# Shaping a nanobody against the surface of TsaE

The surface covered by this nanobody is a stretch of β-strands with adjoining loops and helices, where nonpolar side chains lie among charged ones. It belongs to TsaE, a tRNA threonylcarbamoyladenosine biosynthesis protein from Gammaproteobacteria. All structures and binding effects described here are computed predictions, not measurements.

Target sequence: MPRPAISSRRSRASGACWPRTLRAVCPRCSTVTPPAPDPAWQLAVPDESAVARLAAAFAAELRPPMVVYLVGDLGAGKTTFARAYVHALGFEGYVKSPSYGLLETYETGGQCVLHLDLYRIEDPEELEYLAIRDLYRGNSVLLVEWPDRGANYLPIPDLVLEFSETNESRFIRCTAHSEAGRGLAKAVSDAG

Starting nanobody: QVQLVESGGGLVQAGGSLRLSCAASGSISSANSMGWYRQAPGKQRELVAAIISKHLIVYADSVKGRFTLSRDNAKNTVYLQMNSLKPEDTAVYYCNVTDRYEYWGQGTQVTVSS

The two are predicted to dock like this:
């Protein structure tokens, strides 16, 4: 299990790339490159057991606060992931689909899990009524199904999980969109 | 193998507009995620705008309503239209495209004078 051992100091030069050569390929721009984390991986998930194992790996590595978008078609595994995540934190009750009420919350494992399902939302402004911004705090994990239906009323994600199916094969692609998301994505990938 | 080249940066007065372009050396029509990040001096690289899962577009709160992300698959190009620019938007802007592998551009400087 390799751990990244070397944190490089951020580059000392923040000056502009020499703009007189930016119209074509600028060979000099390559000398000022900050480190870029690896934002993405993809994993085959042939059954619900595989989805649950991935959710457990996330539960073990995730450090709140965190915004996670769950993207995919009906039946692709989004709700299975969310339920398994909540159960992996130690919640033993029934994990209810939030599709009618839009939001279910769970206090477990030192976290407040906010499970939002926007499948049935008619008007994204309804999200202001739920006061998600007030509920999202330092110990919160926001899991959002159907985030494109929330328009500009959702926080940006730290991490996106895309559930897809191609030729009877199922996959989850993980893409990070913040430093916290990158750390989580890498930790889950390293755990394996 | 995809190479990304950013263009369209420069110096502009506050309130002005710029359009950044990111030309890819190969097709981006199958890309899972594509977007723009920026890094101001002494700060971490941050997301500005991204297309996720081919059609879900997200924007950082600081740019919502001012910036518009788009792509033209025929030209293998991703665009960022930046309106109502503020001095706080000053940064090096990086194009990012993710498919099976992650690809980054070399960066283009945007400087917004007050």
């Amino acid at each position: 299990m390799p751990r990244p051992a070397i944190s490089s100091r951020r580059s000392r030069a923040s000056g502009a790339c020499w703009p007189r050569t930016l119209r074509a390929v600028c060979p000099r721009c390559s000398t000022v490159t900050p480190p870029a984390p690896d934002p993405a991986w993809q994993l085959a998930v042939p059954d619900e057991s595989a989805v649950a194992r991935l959710a457990a790996a996330f539960a073990a590595e995730l450090r709140p606060p965190m915004v996670v978008y769950l993207v995919g078609d009906l039946g692709a595994g989004k709700t299975t992931f969310a339920r398994a995540y909540v159960h992996a934190l130690g919640f033993e009750g029934y994990v209810k689909s939030p599709s009618y009420g839009l939001l279910e919350t769970y206090e477990t494992g030192g976290q407040c899990v906010l499970h939002l399902d926007l499948y049935r939302i008619e008007d994204p402004e309804e999200l202001e009524y739920l006061a998600i911004r007030d509920l999202y705090r330092g110990n919160s994990v926001l899991l959002v199904e159907w985030p494109d239906r929330g328009a500009n009323y959702l926080p940006i994600p730290d991490l996106v999980l895309e559930f897809s199916e191609t030729n009877e094969s199922r996959f989850i692609r993980c893409t990070a969109h913040s430093e916290a998301g990158r750390g989580l994505a890498k930790a889950v990938s390293d755990a394996g | 193998q995809v190479q990304l080249v950013e263009s369209g940066g420069g110096l502009v007065q506050a309130g002005g507009s710029l359009r950044l372009s990111c030309a890819a050396s190969g097709s981006i029509s199958s890309a899972n995620s594509m977007g723009w990040y920026r890094q101001a001096p002494g700060k971490q690289r941050e997301l500005v705008a991204a297309i996720i899962s081919k059609h879900l577009i997200v924007y950082a709160d600081s740019v919502k309503g001012r910036f518009t992300l788009s792509r033209d698959n025929a030209k293998n190009t991703v665009y960022l239209q930046m309106n109502s620019l503020k001095p706080e938007d000053t940064a090096v802007y990086y194009c990012n495209v993710t498919d099976r592998y992650e690809y980054w551009g070399q960066g283009t400087q945007v400087t917004v004078s007050s």

Residues are numbered sequentially along each chain, not by an antibody scheme. The binder initially uses all three complementarity-determining regions (CDRs). Its CDR1 Asn32 hydrogen-bonds to target Glu162, its CDR2 Ile52 and Leu56 rest against the surface, and its CDR3 Asp99 makes a backbone hydrogen bond to target Arg173. Each round modifies the current lead, the best design so far.

## Round 1: His55Arg + Leu56Ile

Predicted binding is improved by His55Arg + Leu56Ile, and the variant becomes the current lead. In CDR2, His55 only grazes target Asp148, whereas arginine forms a salt bridge with it. The binder's residue 56 stays against Asp148 but trades target Tyr69 and Pro147 for Val71. The pose shifts, bringing binder Leu47 and Val58 onto target Ile156. Charge pairing and repacking may both contribute.

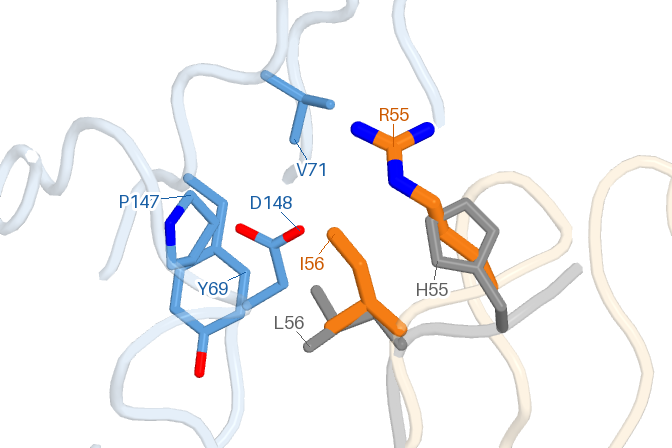
His55Arg + Leu56Ile near target Tyr69, Val71, Pro147 and Asp148, with old side chains gray, new ones orange and target residues blue. Only one of the repeated predictions is pictured each time, with dashes for its possible hydrogen bonds; a bond that most other predictions lack is treated as absent in the text.

## Round 2: Asn32Asp + Ile56Arg

With Asn32Asp + Ile56Arg, the modelled interaction gets much weaker. In the lead, binder Asn32 lies against target Arg173, and binder Ile56 against target Val71 and Asp148. The variant cannot be placed reliably, so it is unclear which new charge is responsible.

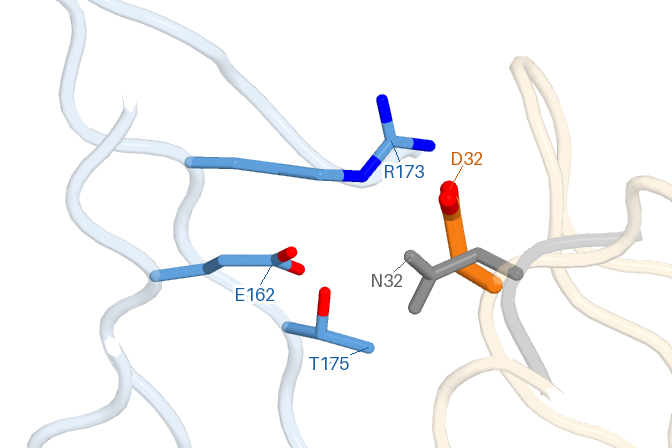
Asn32Asp, overlaid on the earlier pose, near target Glu162, Arg173 and Thr175.

## Round 3: Ser33Ala + Ile56Asp

Ser33Ala + Ile56Asp is predicted to weaken binding greatly, and no dependable pose emerges. Ser33, in CDR1, only brushes target His177 in the lead. Aspartate at binder position 56 would face nonpolar Val71 and acidic Asp148 on the target, a plausible mismatch, although the alanine may also matter.

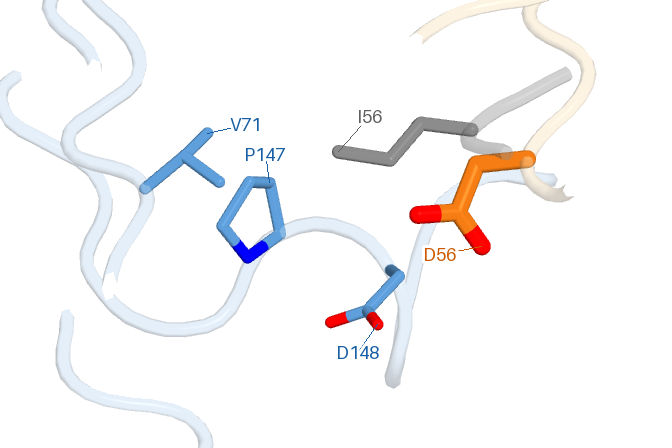
Ile56Asp, overlaid on the earlier pose, near target Val71, Pro147 and Asp148.

## Round 4: Asn32Trp

Asn32Trp is predicted to strengthen binding and is carried forward. Where asparagine rests on target Arg173, tryptophan also reaches Ala40, Trp41 and Thr175 as the pose adjusts. Its broad indole ring probably covers surface that the small amide leaves exposed.

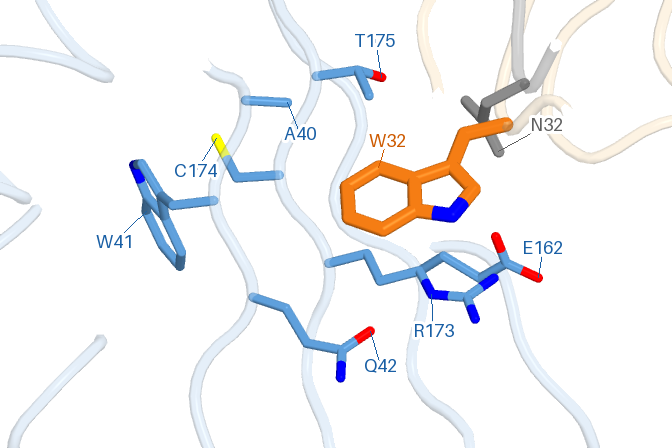
Asn32Trp among target residues including Ala40, Trp41, Arg173 and Thr175.

## Round 5: Ser53Asp + Glu102Leu

Predicted binding is sharply reduced by Ser53Asp + Glu102Leu. In the lead, CDR2 Ser53 hydrogen-bonds to target Glu162, and CDR3 Glu102 forms a salt bridge with target Arg182. Aspartate could repel Glu162, and leucine cannot pair with a charge, but without a trustworthy pose both explanations remain tentative.

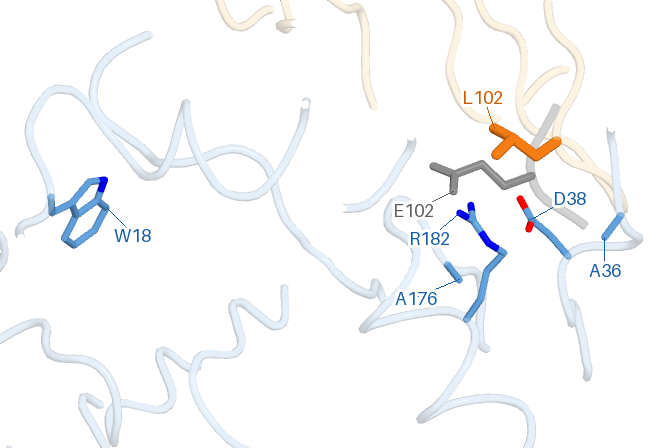
Glu102Leu with target Trp18, Ala36, Asp38, Ala176 and Arg182.

## Round 6: Val58Leu + Tyr59Trp

The modelled interaction gets far weaker with Val58Leu + Tyr59Trp. CDR2 Val58 sits on target Ile156 and Pro157, while leucine meets Pro157 and His177 in a shifted pose. The binder's residue 59 makes only glancing contact with either ring. Binder Leu47 leaves target Ile156 and binder Ile52 leaves target Pro157, suggesting that added bulk disturbs the surrounding fit.

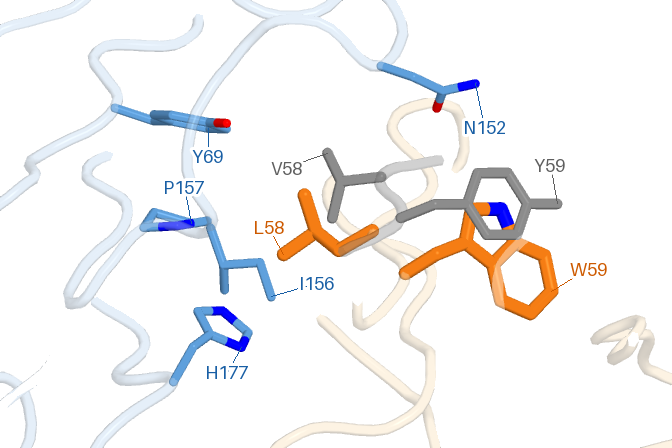
Val58Leu + Tyr59Trp near target Asn152, Ile156, Pro157 and His177.

## Round 7: Val58Tyr

Val58Tyr alone greatly reduces predicted binding. No credible pose is found, but the likely difficulty is size: a phenol ring may not fit where the compact valine meets target Ile156 and Pro157.

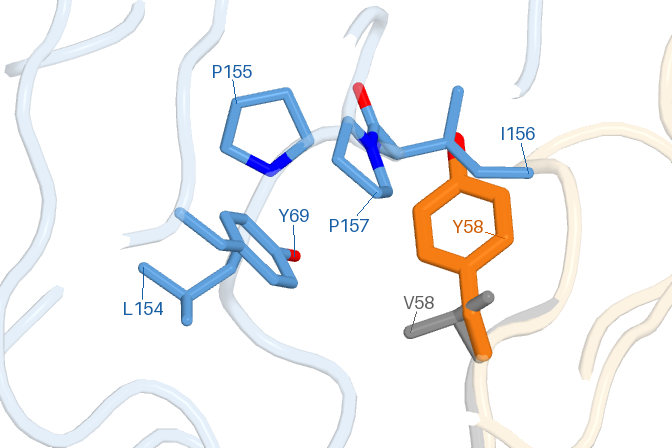
Val58Tyr, overlaid on the earlier pose, near target Tyr69, Ile156 and Pro157.

## Round 8: Tyr101Asn

Predicted binding is essentially unchanged by Tyr101Asn, which is not retained. This CDR3 tyrosine skims target Asp38, and asparagine finds no lasting partner. The pose moves and binder Tyr37 gains a hydrogen bond to target His177, without net benefit. The ring at 101 appears to contribute little to this lead.

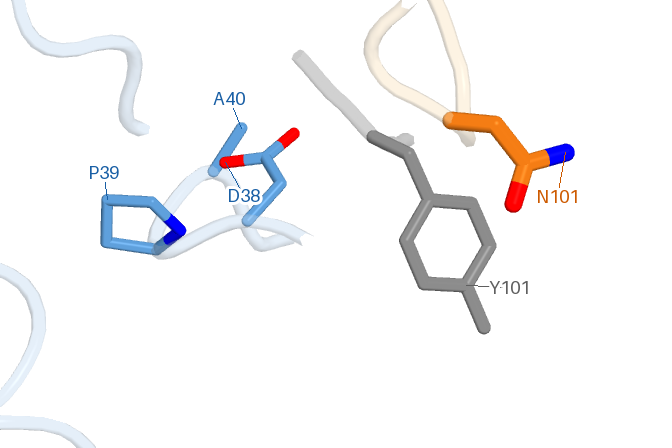
Tyr101Asn with target Asp38, Pro39 and Ala40.

## Round 9: Ile52Val + Lys54Arg

With Ile52Val + Lys54Arg, the modelled interaction gets stronger, and both enter the current lead. Valine keeps isoleucine's contacts with target Val160 and His177 but gives up Pro157. CDR2 Lys54 has no steady partner, whereas arginine forms a salt bridge with target Glu162, despite nearby target Arg173. In the shifted pose, binder Ser53 meets target Val71, and CDR3 gains contacts with target Pro35 and Ala36. Neither substitution can be credited separately.

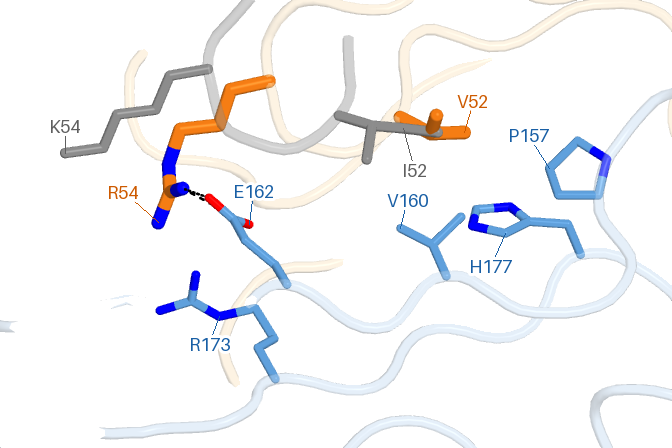
Ile52Val + Lys54Arg near target Pro157, Val160, Glu162, Arg173 and His177.

## Round 10: Trp32Asn + Val52Ile

The double reversion Trp32Asn + Val52Ile is predicted to weaken binding markedly. Asparagine keeps target Arg173 but loses Ala40, Trp41 and Thr175. Isoleucine regains target Pro157, while binder Tyr37 and Ser53 lose contacts as the pose moves. Given round 4, removing tryptophan probably explains at least part of the loss.

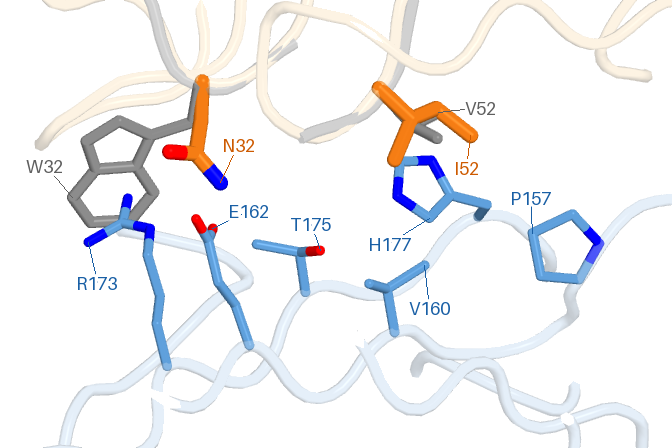
Trp32Asn + Val52Ile, with the old binder overlaid on the new pose, near target Pro157, Val160, Arg173 and Thr175.

## Round 11: Ser33Arg

Predicted binding is greatly reduced by Ser33Arg, and the variant has no reliable placement. Serine's light touch on target His177 evidently does not make this position free to vary. A long, charged side chain may simply lack room.

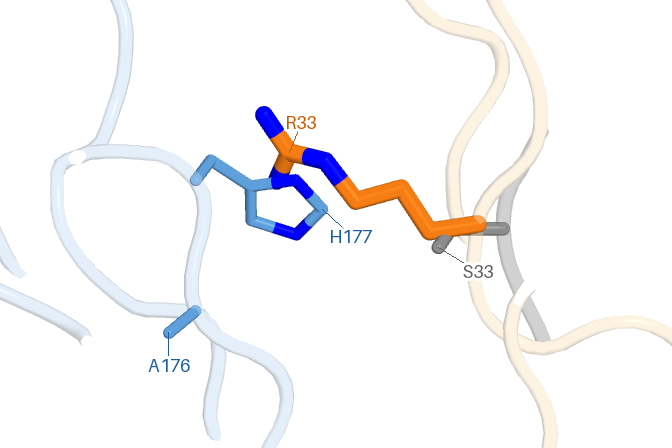
Ser33Arg, overlaid on the earlier pose, beside target Ala176 and His177.

## Round 12: Ser33Thr

Ser33Thr makes the modelled interaction much weaker. Threonine contacts target His177 more fully than serine does, but the pose shifts: binder Trp32 leaves target Trp41, and binder Tyr37 loses target His177 and Arg182. One extra methyl group seems to gain a local contact at the expense of others.

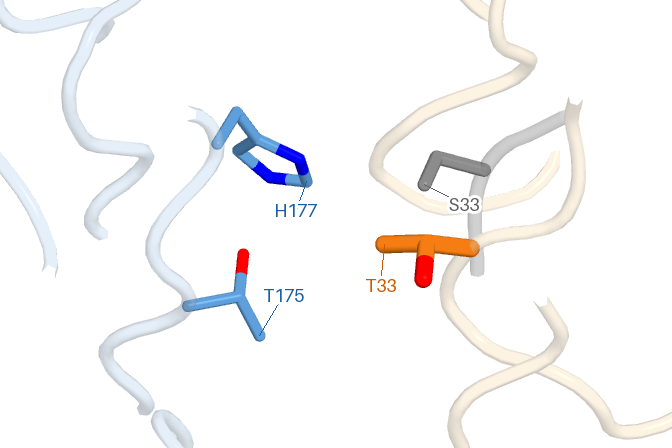
Ser33Thr beside target Thr175 and His177.

## Round 13: Arg100Asp

Arg100Asp leaves predicted binding about unchanged and is not adopted. The CDR3 arginine grazes target Pro37 and Ala40, whereas aspartate forms a salt bridge with target Arg173. Meanwhile, binder Trp32 exchanges target Trp41 and Thr175 for Glu162, and binder Tyr37 loses its hydrogen bond to target Arg182. The gains and losses appear to cancel.

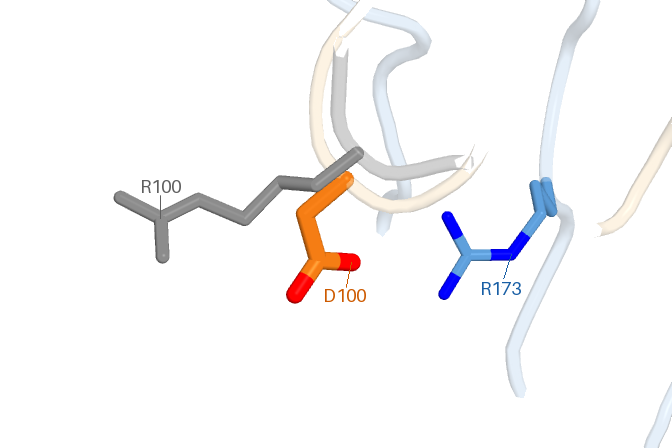
Arg100Asp beside target Arg173.

## Round 14: Thr98Ile + Tyr101Arg

Thr98Ile + Tyr101Arg improves predicted binding, giving a new current lead. CDR3 Thr98 hardly reaches target Ala40 and Thr175, while isoleucine settles against Thr175. Binder Tyr101 rests on target Pro35 and Pro37, but arginine has no persistent contact, and neighbouring CDR3 residues also release that stretch. Better nonpolar packing at 98 may outweigh these losses, although the substitutions are not tested apart.

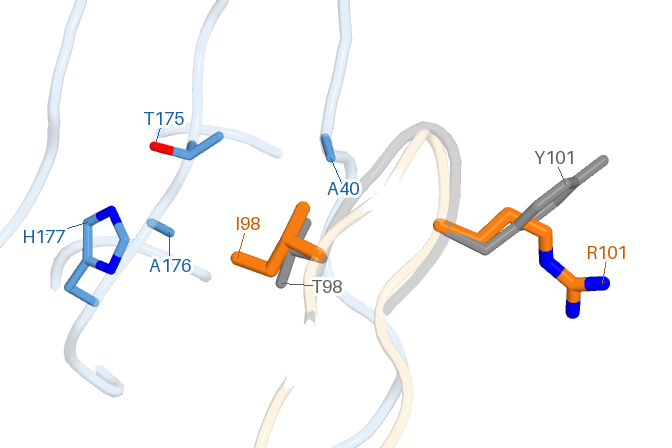
Thr98Ile + Tyr101Arg, with the old binder overlaid on the new pose, near target Ala40, Thr175 and His177.

## Round 15: Arg100His + Glu102Gln

The modelled interaction gets weaker with Arg100His + Glu102Gln. Histidine, like arginine, stays at the fringe near target Ala40. Glutamine lies against target Pro39 in place of glutamate's salt bridge with target Arg182, and binder Val58 slips off target Ile156. The lost charge pair is a plausible contributor.

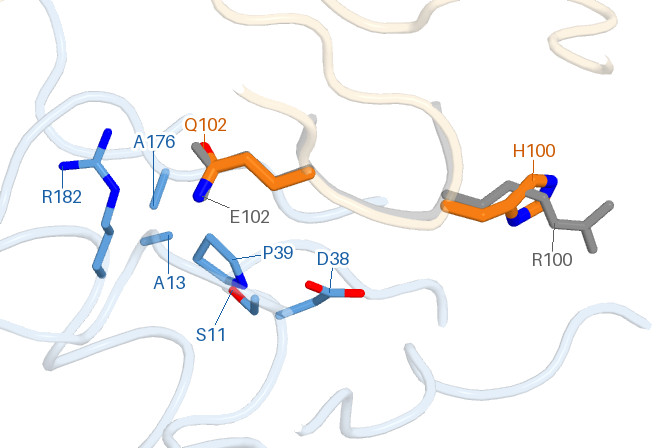
Arg100His + Glu102Gln, with the old binder overlaid on the new pose, near target Asp38, Pro39 and Arg182.

## Round 16: Trp32Gly + Ile56Arg

Trp32Gly + Ile56Arg is predicted to weaken binding severely, leaving the pose uncertain. Glycine removes the ring that covers target Ala40, Trp41, Arg173 and Thr175, while arginine brings length and charge where isoleucine meets target Val71 and Asp148. Either could be damaging.

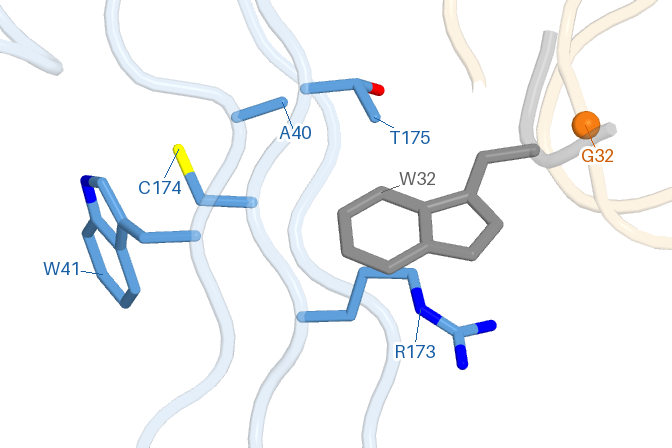
Trp32Gly, overlaid on the earlier pose, near target Ala40, Trp41, Arg173 and Thr175.

## Round 17: Ile98Phe

With Ile98Phe, predicted binding is much reduced. Phenylalanine keeps target Thr175 and adds Pro39, Ala40 and His177, while binder Lys64 loses its packing against target Asn152. These contacts do not readily explain so large a loss, though the ring may force a poorer overall pose.

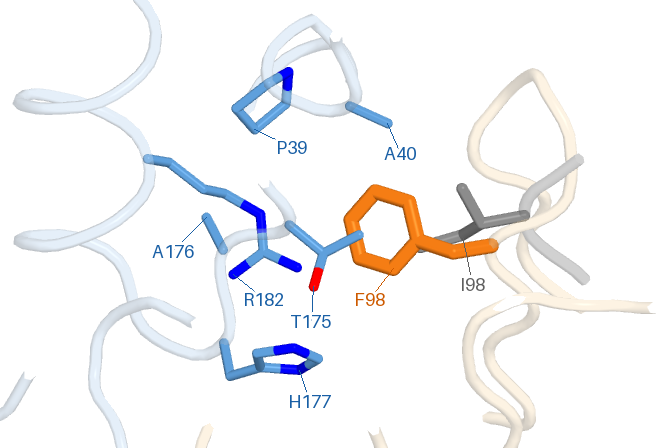
Ile98Phe among target Pro39, Ala40, Thr175 and His177.

## Round 18: Trp32Tyr + Val58Tyr

Trp32Tyr + Val58Tyr makes the modelled interaction far weaker, with no convincing pose. It shrinks the ring beside target Trp41 and enlarges the side chain on target Tyr69, Ile156 and Pro157. Because Val58Tyr is harmful by itself in round 7, this result says little about tyrosine at 32.

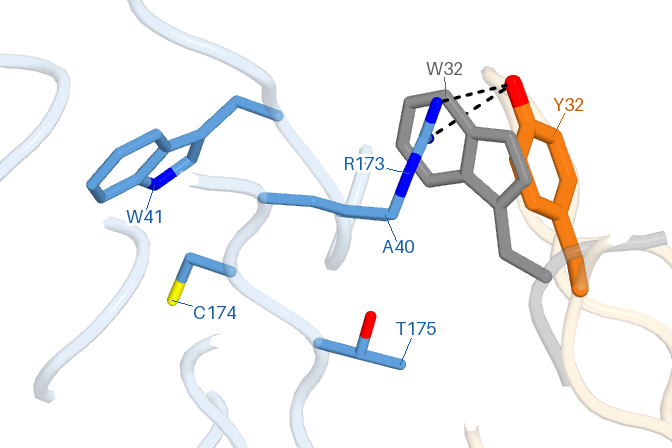
Trp32Tyr, overlaid on the earlier pose, near target Ala40, Trp41, Arg173 and Thr175.

## The resulting design

The best design is the lead from round 14, carrying Asn32Trp + Ile52Val + Lys54Arg + His55Arg + Leu56Ile + Thr98Ile + Tyr101Arg. Its predicted binding is greatly improved over the start, and its interface is modelled with confidence.

Final nanobody: QVQLVESGGGLVQAGGSLRLSCAASGSISSAWSMGWYRQAPGKQRELVAAIVSRRIIVYADSVKGRFTLSRDNAKNTVYLQMNSLKPEDTAVYYCNVIDRREYWGQGTQVTVSS

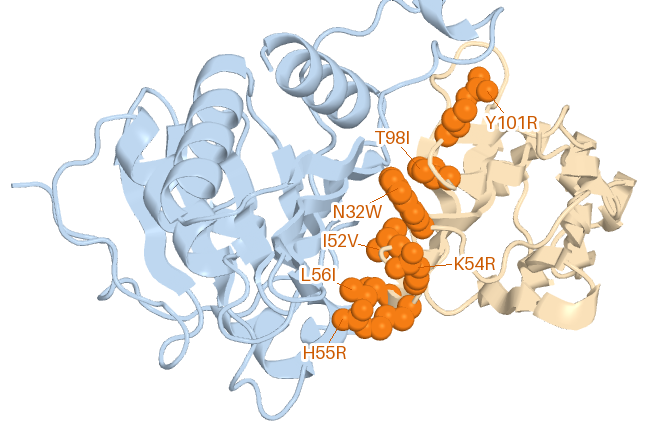
The whole final complex, with the target pale blue, the binder pale orange and side chains that differ from the start as orange spheres.

## What TsaE wants from a binder

The predictions favor tryptophan at binder position 32, spread across target Ala40, Trp41, Arg173 and Thr175. This is the only gain traced to a single substitution. Elsewhere they favor compact, branched nonpolar side chains: binder Val52 on target Val160 and His177, Ile56 on target Val71, Val58 on target Tyr69, Ile156 and Pro157, and Ile98 on target Thr175.

Polar contacts complete the favored interface. Binder Arg55 pairs with target Asp148, and binder Glu102 with target Arg182. From the framework, Tyr37 hydrogen-bonds to target Arg182, and Lys64 to the target backbone at Asn152 and Leu154. Binder Arg54 has a less certain role, since its salt bridge is not seen in the final model.

The predictions argue against enlarging binder Ser33 or Val58, and against phenylalanine at 98. Charge at 56 and loss of the acid at 102 also look unfavorable, though only paired substitutions test them. Throughout, a new contact is worth seeking only when the rest of the modelled interface does not pay too much for it.